The target is a DUF2793 domain-containing protein from Rhizobium.

Target sequence: MALPAFTVTCGYAGSSAARYASHSLLGRLVWQEAPSTGVASTNSAPDINDASGAAIFRARATADSWLSYGKSANSAGTIRVPIPANTDVDVYPEPGDKFMWQAA

Starting minibinder sequence: SDEDELANFTEPDQDLIRRVLAIVERRRAERGGGDPQINADIAVVRLMLRLAKDPANRKNFALQLEQIFRRYARQ

This is the structural model for those sequences.
């Protein structure tokens, strides 16, 4: 089975780990979503958790891609993160943010 | 090359990119070169350099470079 073109796994870094600390796995997974290109995600970043902190979007793409995220994930692509193919890239949303992606 | 791709940016942005690569590469060396998150950040910066050949893409990178720099400078 082929991997989806673009996937975000949303989770927390861990109970007490700094949000920006290097970590190989997300500590608590909340959701995973692989929408079609140009389609805003149906899931959004969860609320900050007192024990686990703020959530992380971990993005992975099969080809070089653009990721956008925010309350309006299609904000004209003004703020977009390049996601290298086959690389897990963490970004740090606010509660309620959704994501969208496009091929680069 | 990196130098050719850097030429696509203004001098202040070139300085920012050099500082980002320097701090991230130093941290990678300190941790033995195998940390996947550090390697991912380097790959992101290098993709930015390749994408900057298209002038339309150059506007997108300053905030992300600052976020990468802050991730390593806070430690």
């Amino acid at each position: 089975m082929a991997l989806p073109a673009f996937t975000v796994t949303c989770g927390y870094a861990g109970s007490s780990a700094a949000r920006y600390a290097s970590h190989s796995l997300l500590g608590r997974l909340v959701w995973q979503e692989a929408p079609s290109t140009g389609v805003a995600s149906t899931n959004s970043a969860p609320d900050i958790n007192d024990a686990s902190g703020a959530a992380i979007f971990r993005a992975r793409a099969t080809a070089d891609s653009w990721l956008s995220y925010g309350k309006s994930a299609n904000s004209a692509g003004t703020i977009r993160v390049p996601i290298p193919a086959n690389t897990d890239v963490d970004v740090y949303p606010e509660p309620g943010d959704k994501f969208m992606w496009q091929a680069a | 090359s990196d130098e050719d791709e850097l030429a696509n940016f203004t001098e202040p942005d070139q300085d920012l990119i050099r500082r980002v690569l320097a701090i991230v590469e130093r941290r990678r060396a300190e941790r033995g070169g195998g940390d996947p998150q550090i390697n991912a950040d380097i790959a992101v910066v290098r993709l930015m350099l390749r994408l900057a050949k298209d002038p339309a893409n150059r506007k997108n990178f300053a905030l992300q470079l600052e976020q990468i720099f802050r991730r390593y400078a806070r430690q």

All structures and binding outcomes here are computed predictions, not measurements.

## Trial 1

If built, would a binder with A7->I, V44->Q and N60->F beat the starting design?

Prediction: Most likely, yes. Binder Q44 keeps valine's contacts with target P82, P84 and V89 and adds a hydrogen bond to the P82 backbone. F60 packs against target W66 and R80, which asparagine only grazed, while position 7 stays off the interface. Elsewhere, binder Q67 reaches target Y92, and binder Q64 loses its hydrogen bond to target R80's backbone. The mutations share the credit and carry forward as the current lead.

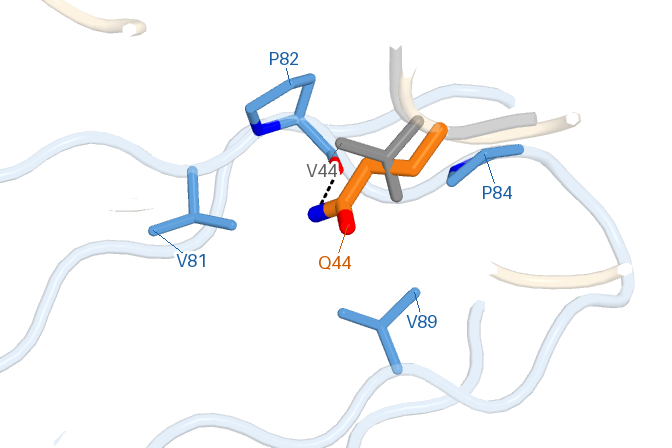
V44->Q, old side chain gray and new orange, with target P82, P84 and V89 in blue. In every panel, a dashed line is a polar contact in that particular model; a bond that most other predictions lack is treated as absent in the text.

## Trial 2

Could P36->T, Q44->I and R71->Y boost the current lead's affinity?

Prediction: No, they likely reduce it. Isoleucine preserves the packing at binder position 44, but its side chain cannot hydrogen-bond to target P82. Y71 gives up arginine's hydrogen bonds to target Y20 and Y92, and position 36 remains peripheral. The lost polar contacts may explain the decline.

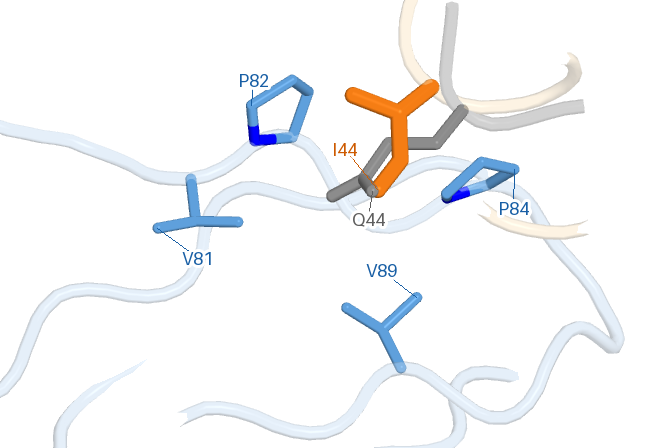
Q44->I beside target P82, P84 and V89.

## Trial 3

Judge the F60->T variant: does binding drop?

Prediction: Yes, sharply. Threonine lies against target T78, I79 and R80 and hydrogen-bonds to the R80 backbone, but loses phenylalanine's contact with target W66. Packing between aromatic rings seems worth much more here than the new bond.

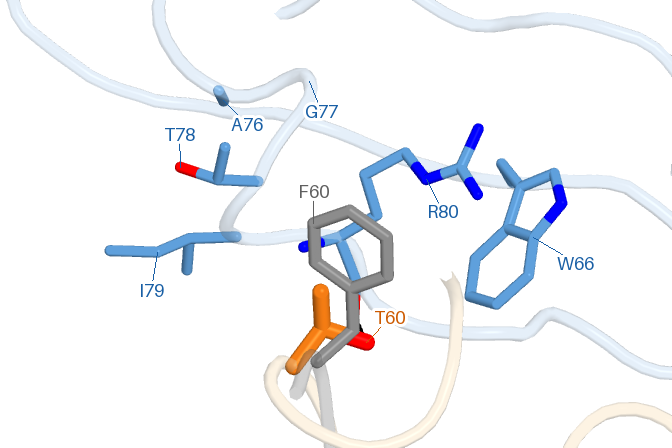
F60->T with target W66, T78, I79 and R80.

## Trial 4

Is the Q67->R variant predicted to bind more strongly?

Prediction: No, it appears comparable. The binder trades packing against target Y92 for a hydrogen bond to target Y69, apparently an even exchange. The current lead keeps Q67.

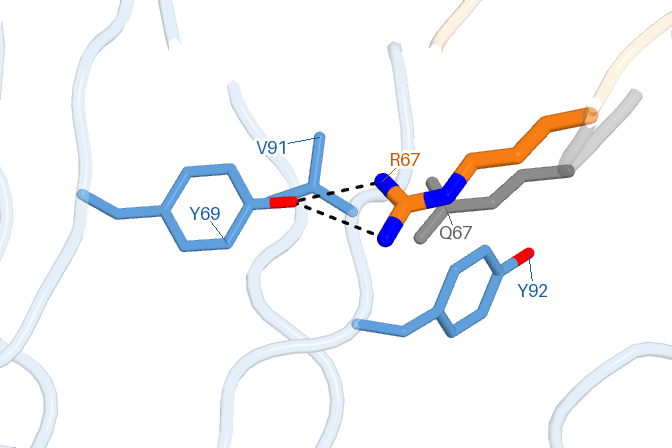
Q67->R near target Y69 and Y92.

## Trial 5

Would an N57->G variant outperform the current lead?

Prediction: Probably not; it would fall far short. Binder N57 rests against target W66, which glycine hardly reaches. Binder F60 also loses its hold on target W66 and R80, and a new salt bridge from binder D54 to R80 does not compensate. Flexible glycine may loosen this part of helix 4.

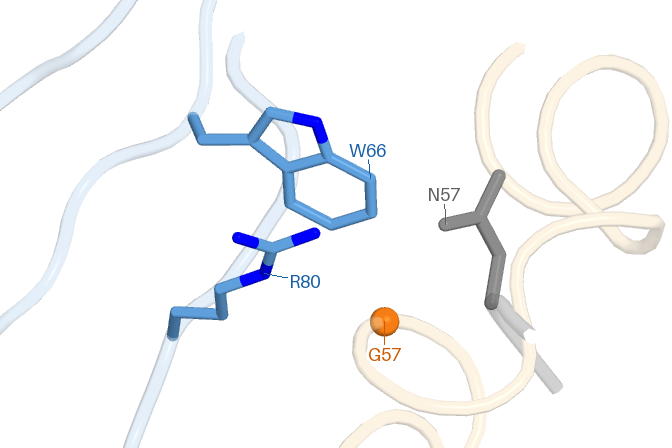
N57->G beside target W66 and R80.

## Trial 6

Could D35->P, R50->L and F61->W strengthen binding?

Prediction: No, they likely weaken it greatly. In the current lead, D35 has no stable target contact, R50 forms a salt bridge with target D64, and F61 sits against target W66 and P82. The variant cannot be placed reliably, so lost charge pairing and an oversized ring are only possible causes.

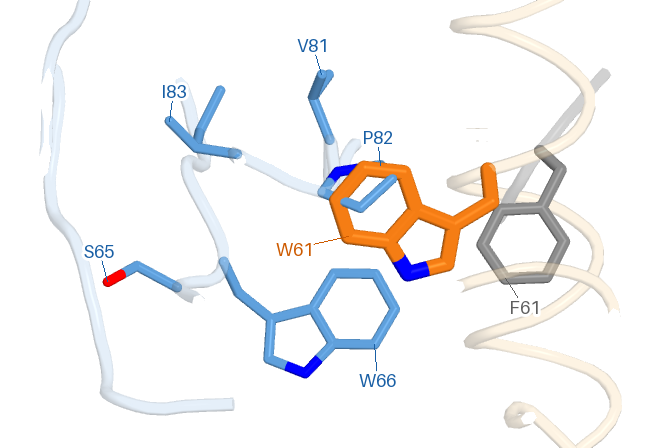
F61->W overlaid on the earlier design's pose, with target W66 and P82.

## Trial 7

Consider F61->Q: does binding fall?

Prediction: Yes, steeply. Glutamine touches target V81 instead of W66 and P82, and binder F60 also leaves W66. The ring of binder F61 probably both covers this hydrophobic patch and helps position its neighbor.

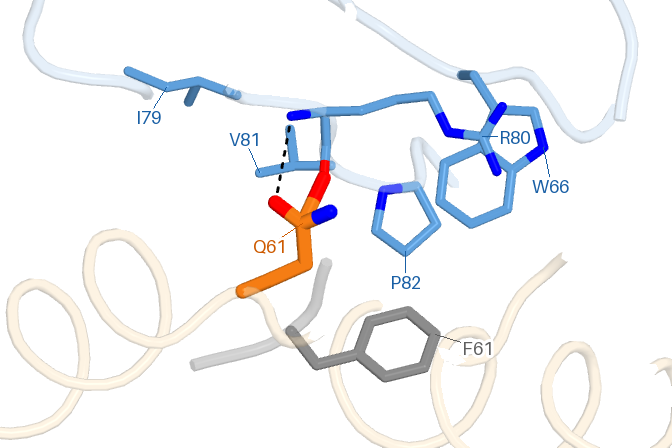
F61->Q with target W66, V81 and P82.

## Trial 8

Is F61->N expected to tighten binding?

Prediction: No, binding appears far weaker. Asparagine meets target I79 and V81 rather than W66 and P82, while binder F60 loses target W66 and R80. Like glutamine, this smaller amide seems a poor substitute for a broad nonpolar ring.

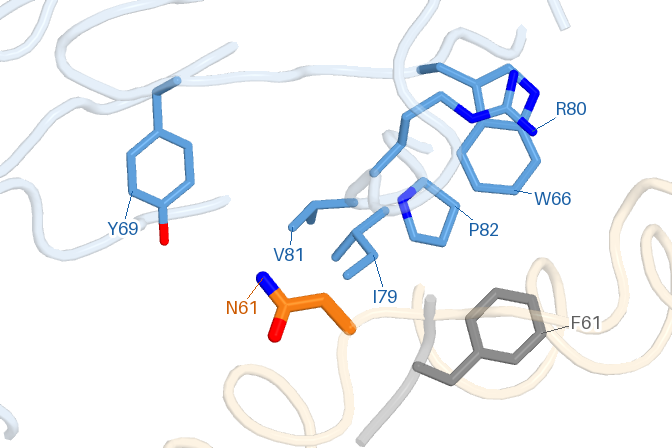
F61->N among target W66, I79, V81 and P82.

## Trial 9

Assuming the L47->F variant were made, would it beat the current lead?

Prediction: Probably not; it would trail by a wide margin. Both side chains contact target D64, P82, I83 and P84, so the contacts do not explain the loss. The larger, rigid ring may fit less comfortably.

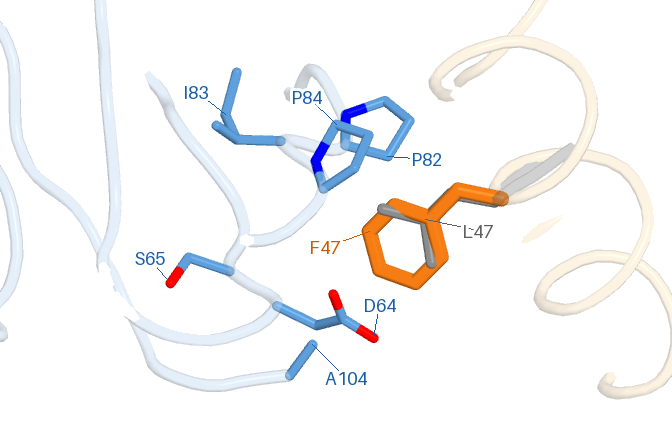
L47->F against target D64, P82, I83 and P84.

## Trial 10

Could A43->Y, N57->F and F60->Q raise affinity?

Prediction: No, they likely cut it severely. Beforehand, binder A43 touches target P84, and binder N57 and F60 both meet target W66. No dependable binding arrangement emerges afterward. Crowding at positions 43 and 57, or losing the ring at 60, could be responsible.

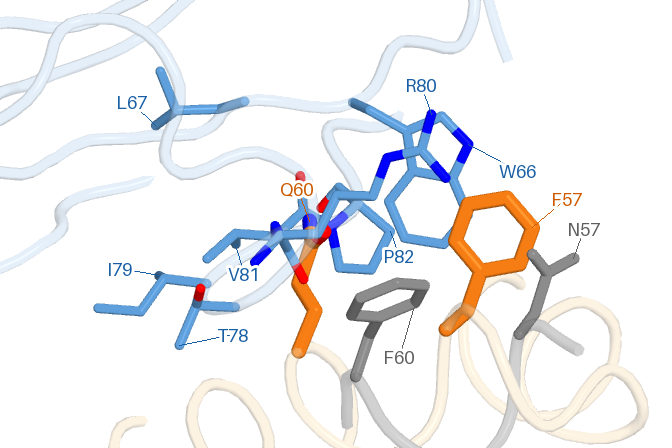
F60->Q and N57->F overlaid on the earlier design's pose, near target W66 and R80.

## Trial 11

Judge the Q64->A variant: does binding weaken?

Prediction: No, it holds steady. Glutamine packs against target V81 and alanine only brushes it, suggesting that this contact contributes little. The mutation is not carried forward.

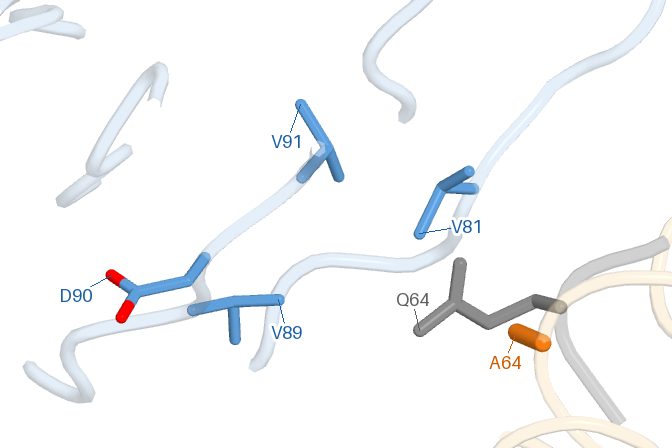
Q64->A near target V81.

## Trial 12

Are L51->A, F60->V and R71->Y predicted to improve binding?

Prediction: No, it appears much weaker. The mutations shrink binder L51 and F60, which both lie against target W66, and remove the arginine that hydrogen-bonds to target Y20 and Y92. The variant's placement is uncertain, but poorer coverage of W66 would be consistent with trial 3.

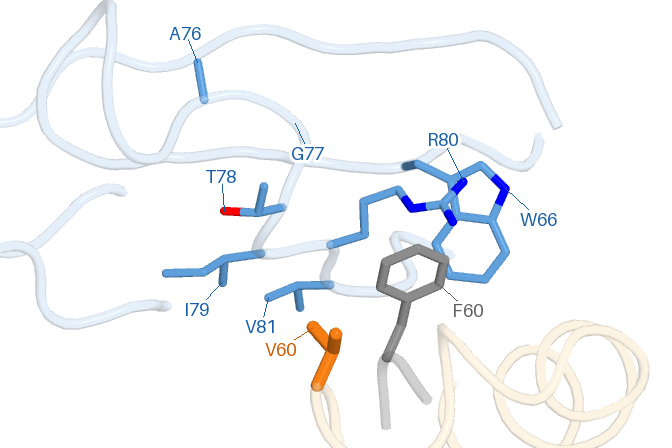
F60->V with target W66 and R80.

## Trial 13

Would a binder carrying P36->A surpass the current lead?

Prediction: Probably not; they would be even. Proline only skims target H23 and alanine makes no lasting contact, so little seems at stake. The current lead keeps P36.

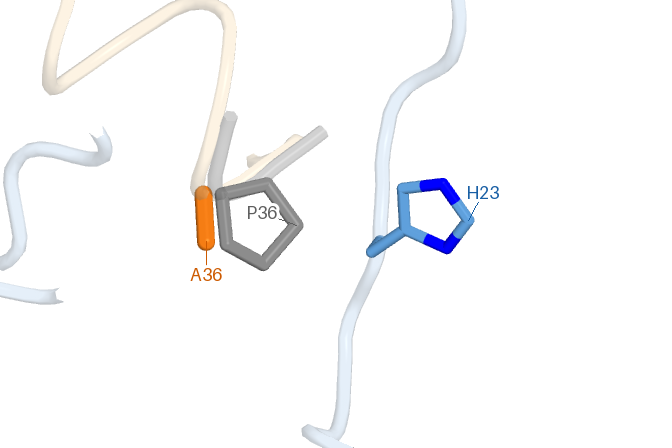
P36->A near target H23.

## Trial 14

Could A40->K, Q44->V and R71->L enhance binding?

Prediction: No, they likely reduce it greatly. Binder A40 lies at the edge of target H23, T87 and D88, where lysine may not fit. The nonpolar side chains at 44 and 71 cannot keep the hydrogen bonds to target P82, Y20 and Y92. Without a trustworthy model of the complex, these explanations remain tentative.

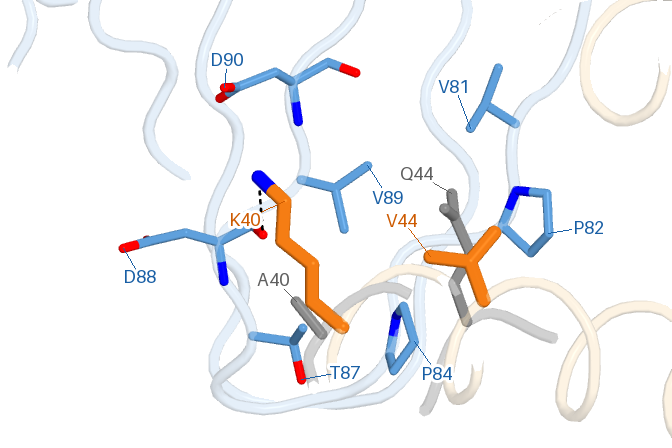
Q44->V and A40->K with target P82, P84, T87 and D88.

## Trial 15

Consider L63->K, R71->Q and R74->L together: does binding drop?

Prediction: Yes, it drops. Binder position 63 gives up packing against target I79 for a glancing touch on target Y69. Q71 still hydrogen-bonds to target Y92 but not to the backbone of target Y20, and L74 loses arginine's packing against Y20. Any of these losses may contribute.

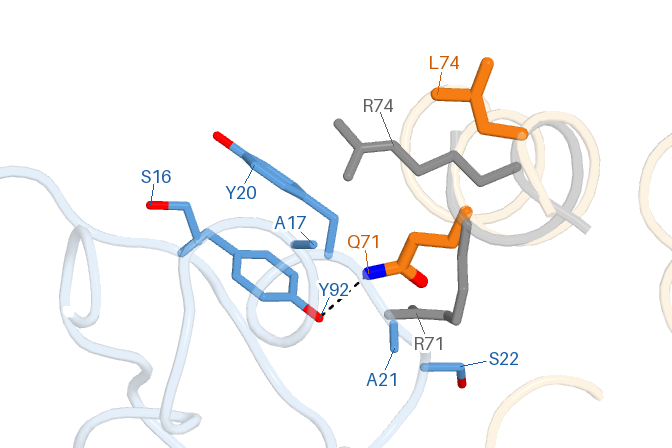
R71->Q and R74->L near target Y20 and Y92.

## Trial 16

Is the Q14->L variant expected to bind more strongly?

Prediction: Yes, it appears to, and it becomes the current lead. Neither residue at this helix 2 position makes a stable target contact, and binder Q67 actually leaves target Y92, so the contacts do not explain the gain. Leucine might stabilize the binder's own fold.

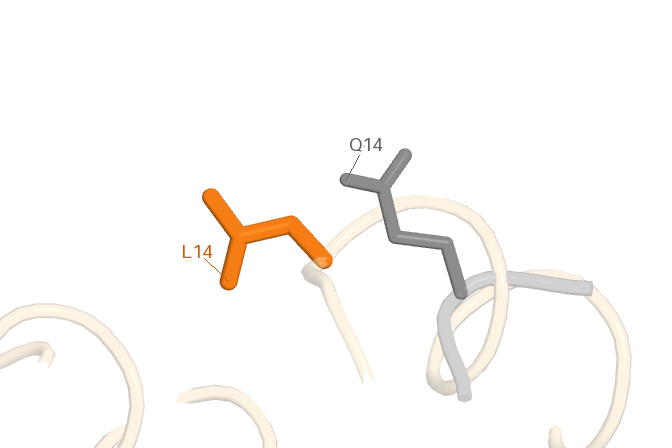
Q14->L, with the old binder overlaid on the new pose and no target residue close enough to draw.

## Trial 17

If built, would a variant with R50->E, N57->I and F60->Y beat the current lead?

Prediction: Probably not; it would fall far behind. Glutamate replaces the salt-bridge partner of target D64 with a like charge, which may repel it. The other mutations alter binder residues that rest against target W66. The new contacts cannot be modelled with confidence, and no single mutation can be blamed.

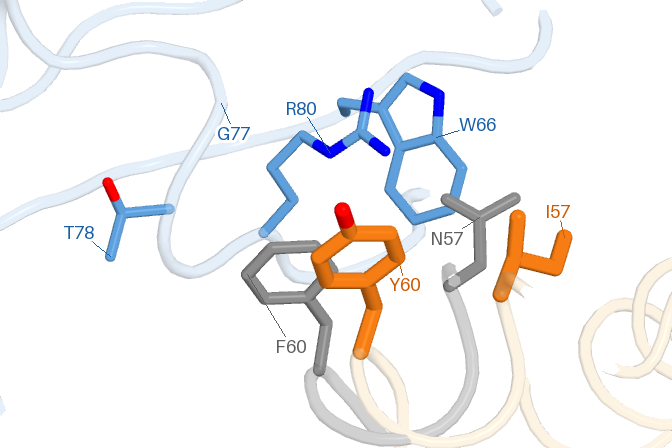
F60->Y and N57->I beside target W66 and R80.

## Trial 18

Could L47->A, Q64->R and Q67->A boost affinity?

Prediction: No, they likely lower it sharply. Where leucine spans target D64, P82, I83 and P84, alanine reaches only P84. Binder R64 adds target P82 to its V81 contact, but A67 loses target R19, and binder Q44 loses its hydrogen bond to P82. A gap at position 47 is a plausible contributor.

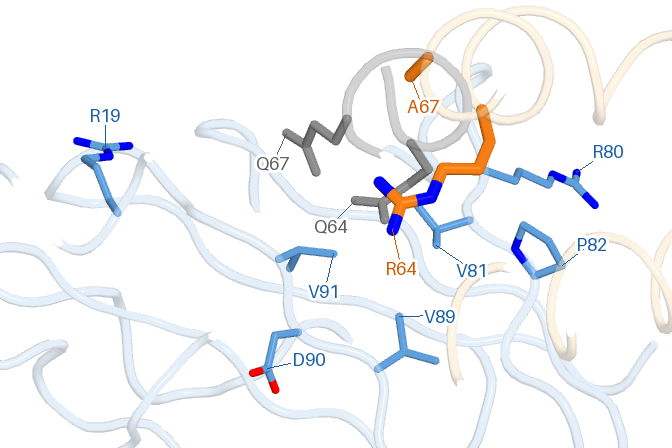
Q64->R and Q67->A with target R19, V81 and P82.

## Trial 19

Judge N39->S, Q44->S and F61->L together: does binding decline?

Prediction: Yes, it declines. Binder S44 lacks glutamine's hydrogen bond to target P82 and scarcely reaches target P84 and V89, probably because it is too short. L61 retains contact with target W66 and P82, perhaps explaining why the loss is milder than with amides there. Position 39 stays off the interface.

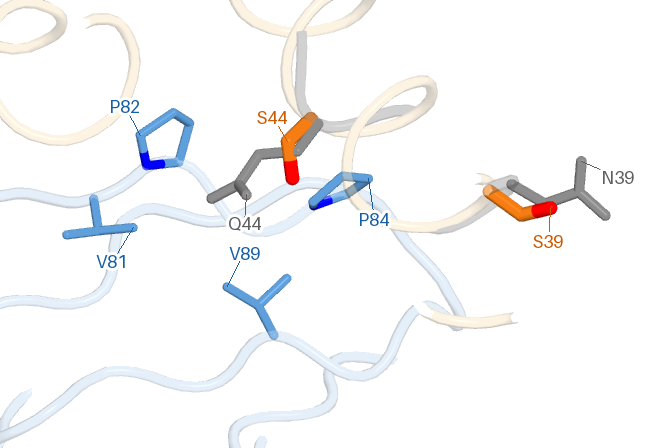
Q44->S and N39->S with target P82, P84 and V89.

## What this target wants

The best design comes from trial 16 and carries A7->I, Q14->L, V44->Q and N60->F. It is predicted to bind far better than the start.

Final sequence: SDEDELINFTEPDLDLIRRVLAIVERRRAERGGGDPQINADIAQVRLMLRLAKDPANRKFFALQLEQIFRRYARQ

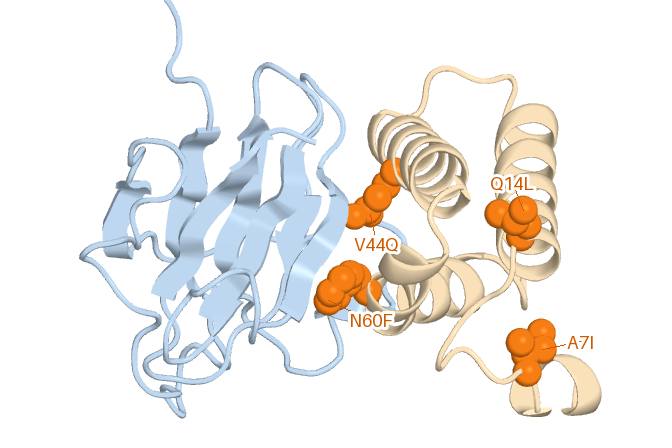
The final complex, with the target pale blue, the binder pale orange and the mutated side chains as orange spheres.

The predictions favor a binder whose helices 3 and 4 cover target W66 and the stretch from R80 to P84. Around W66, they favor phenylalanine at binder positions 60 and 61, supported by L51 and N57. Along helix 3, they prefer leucine to phenylalanine at 47. Combined mutations also suggest a small residue at 43, a glutamine at 44 to reach target P82's backbone, and a positive charge at 50 opposite target D64. Every trial replacing binder R71 fares worse, though none isolates it and it lacks a stable contact in the final model.

Binder positions 36, 64 and 67 tolerate the single mutations tried, and leucine at 14 helps from outside the interface. The predictions disfavor small or polar replacements at 60 and 61, glycine at 57 and extra bulk at 47.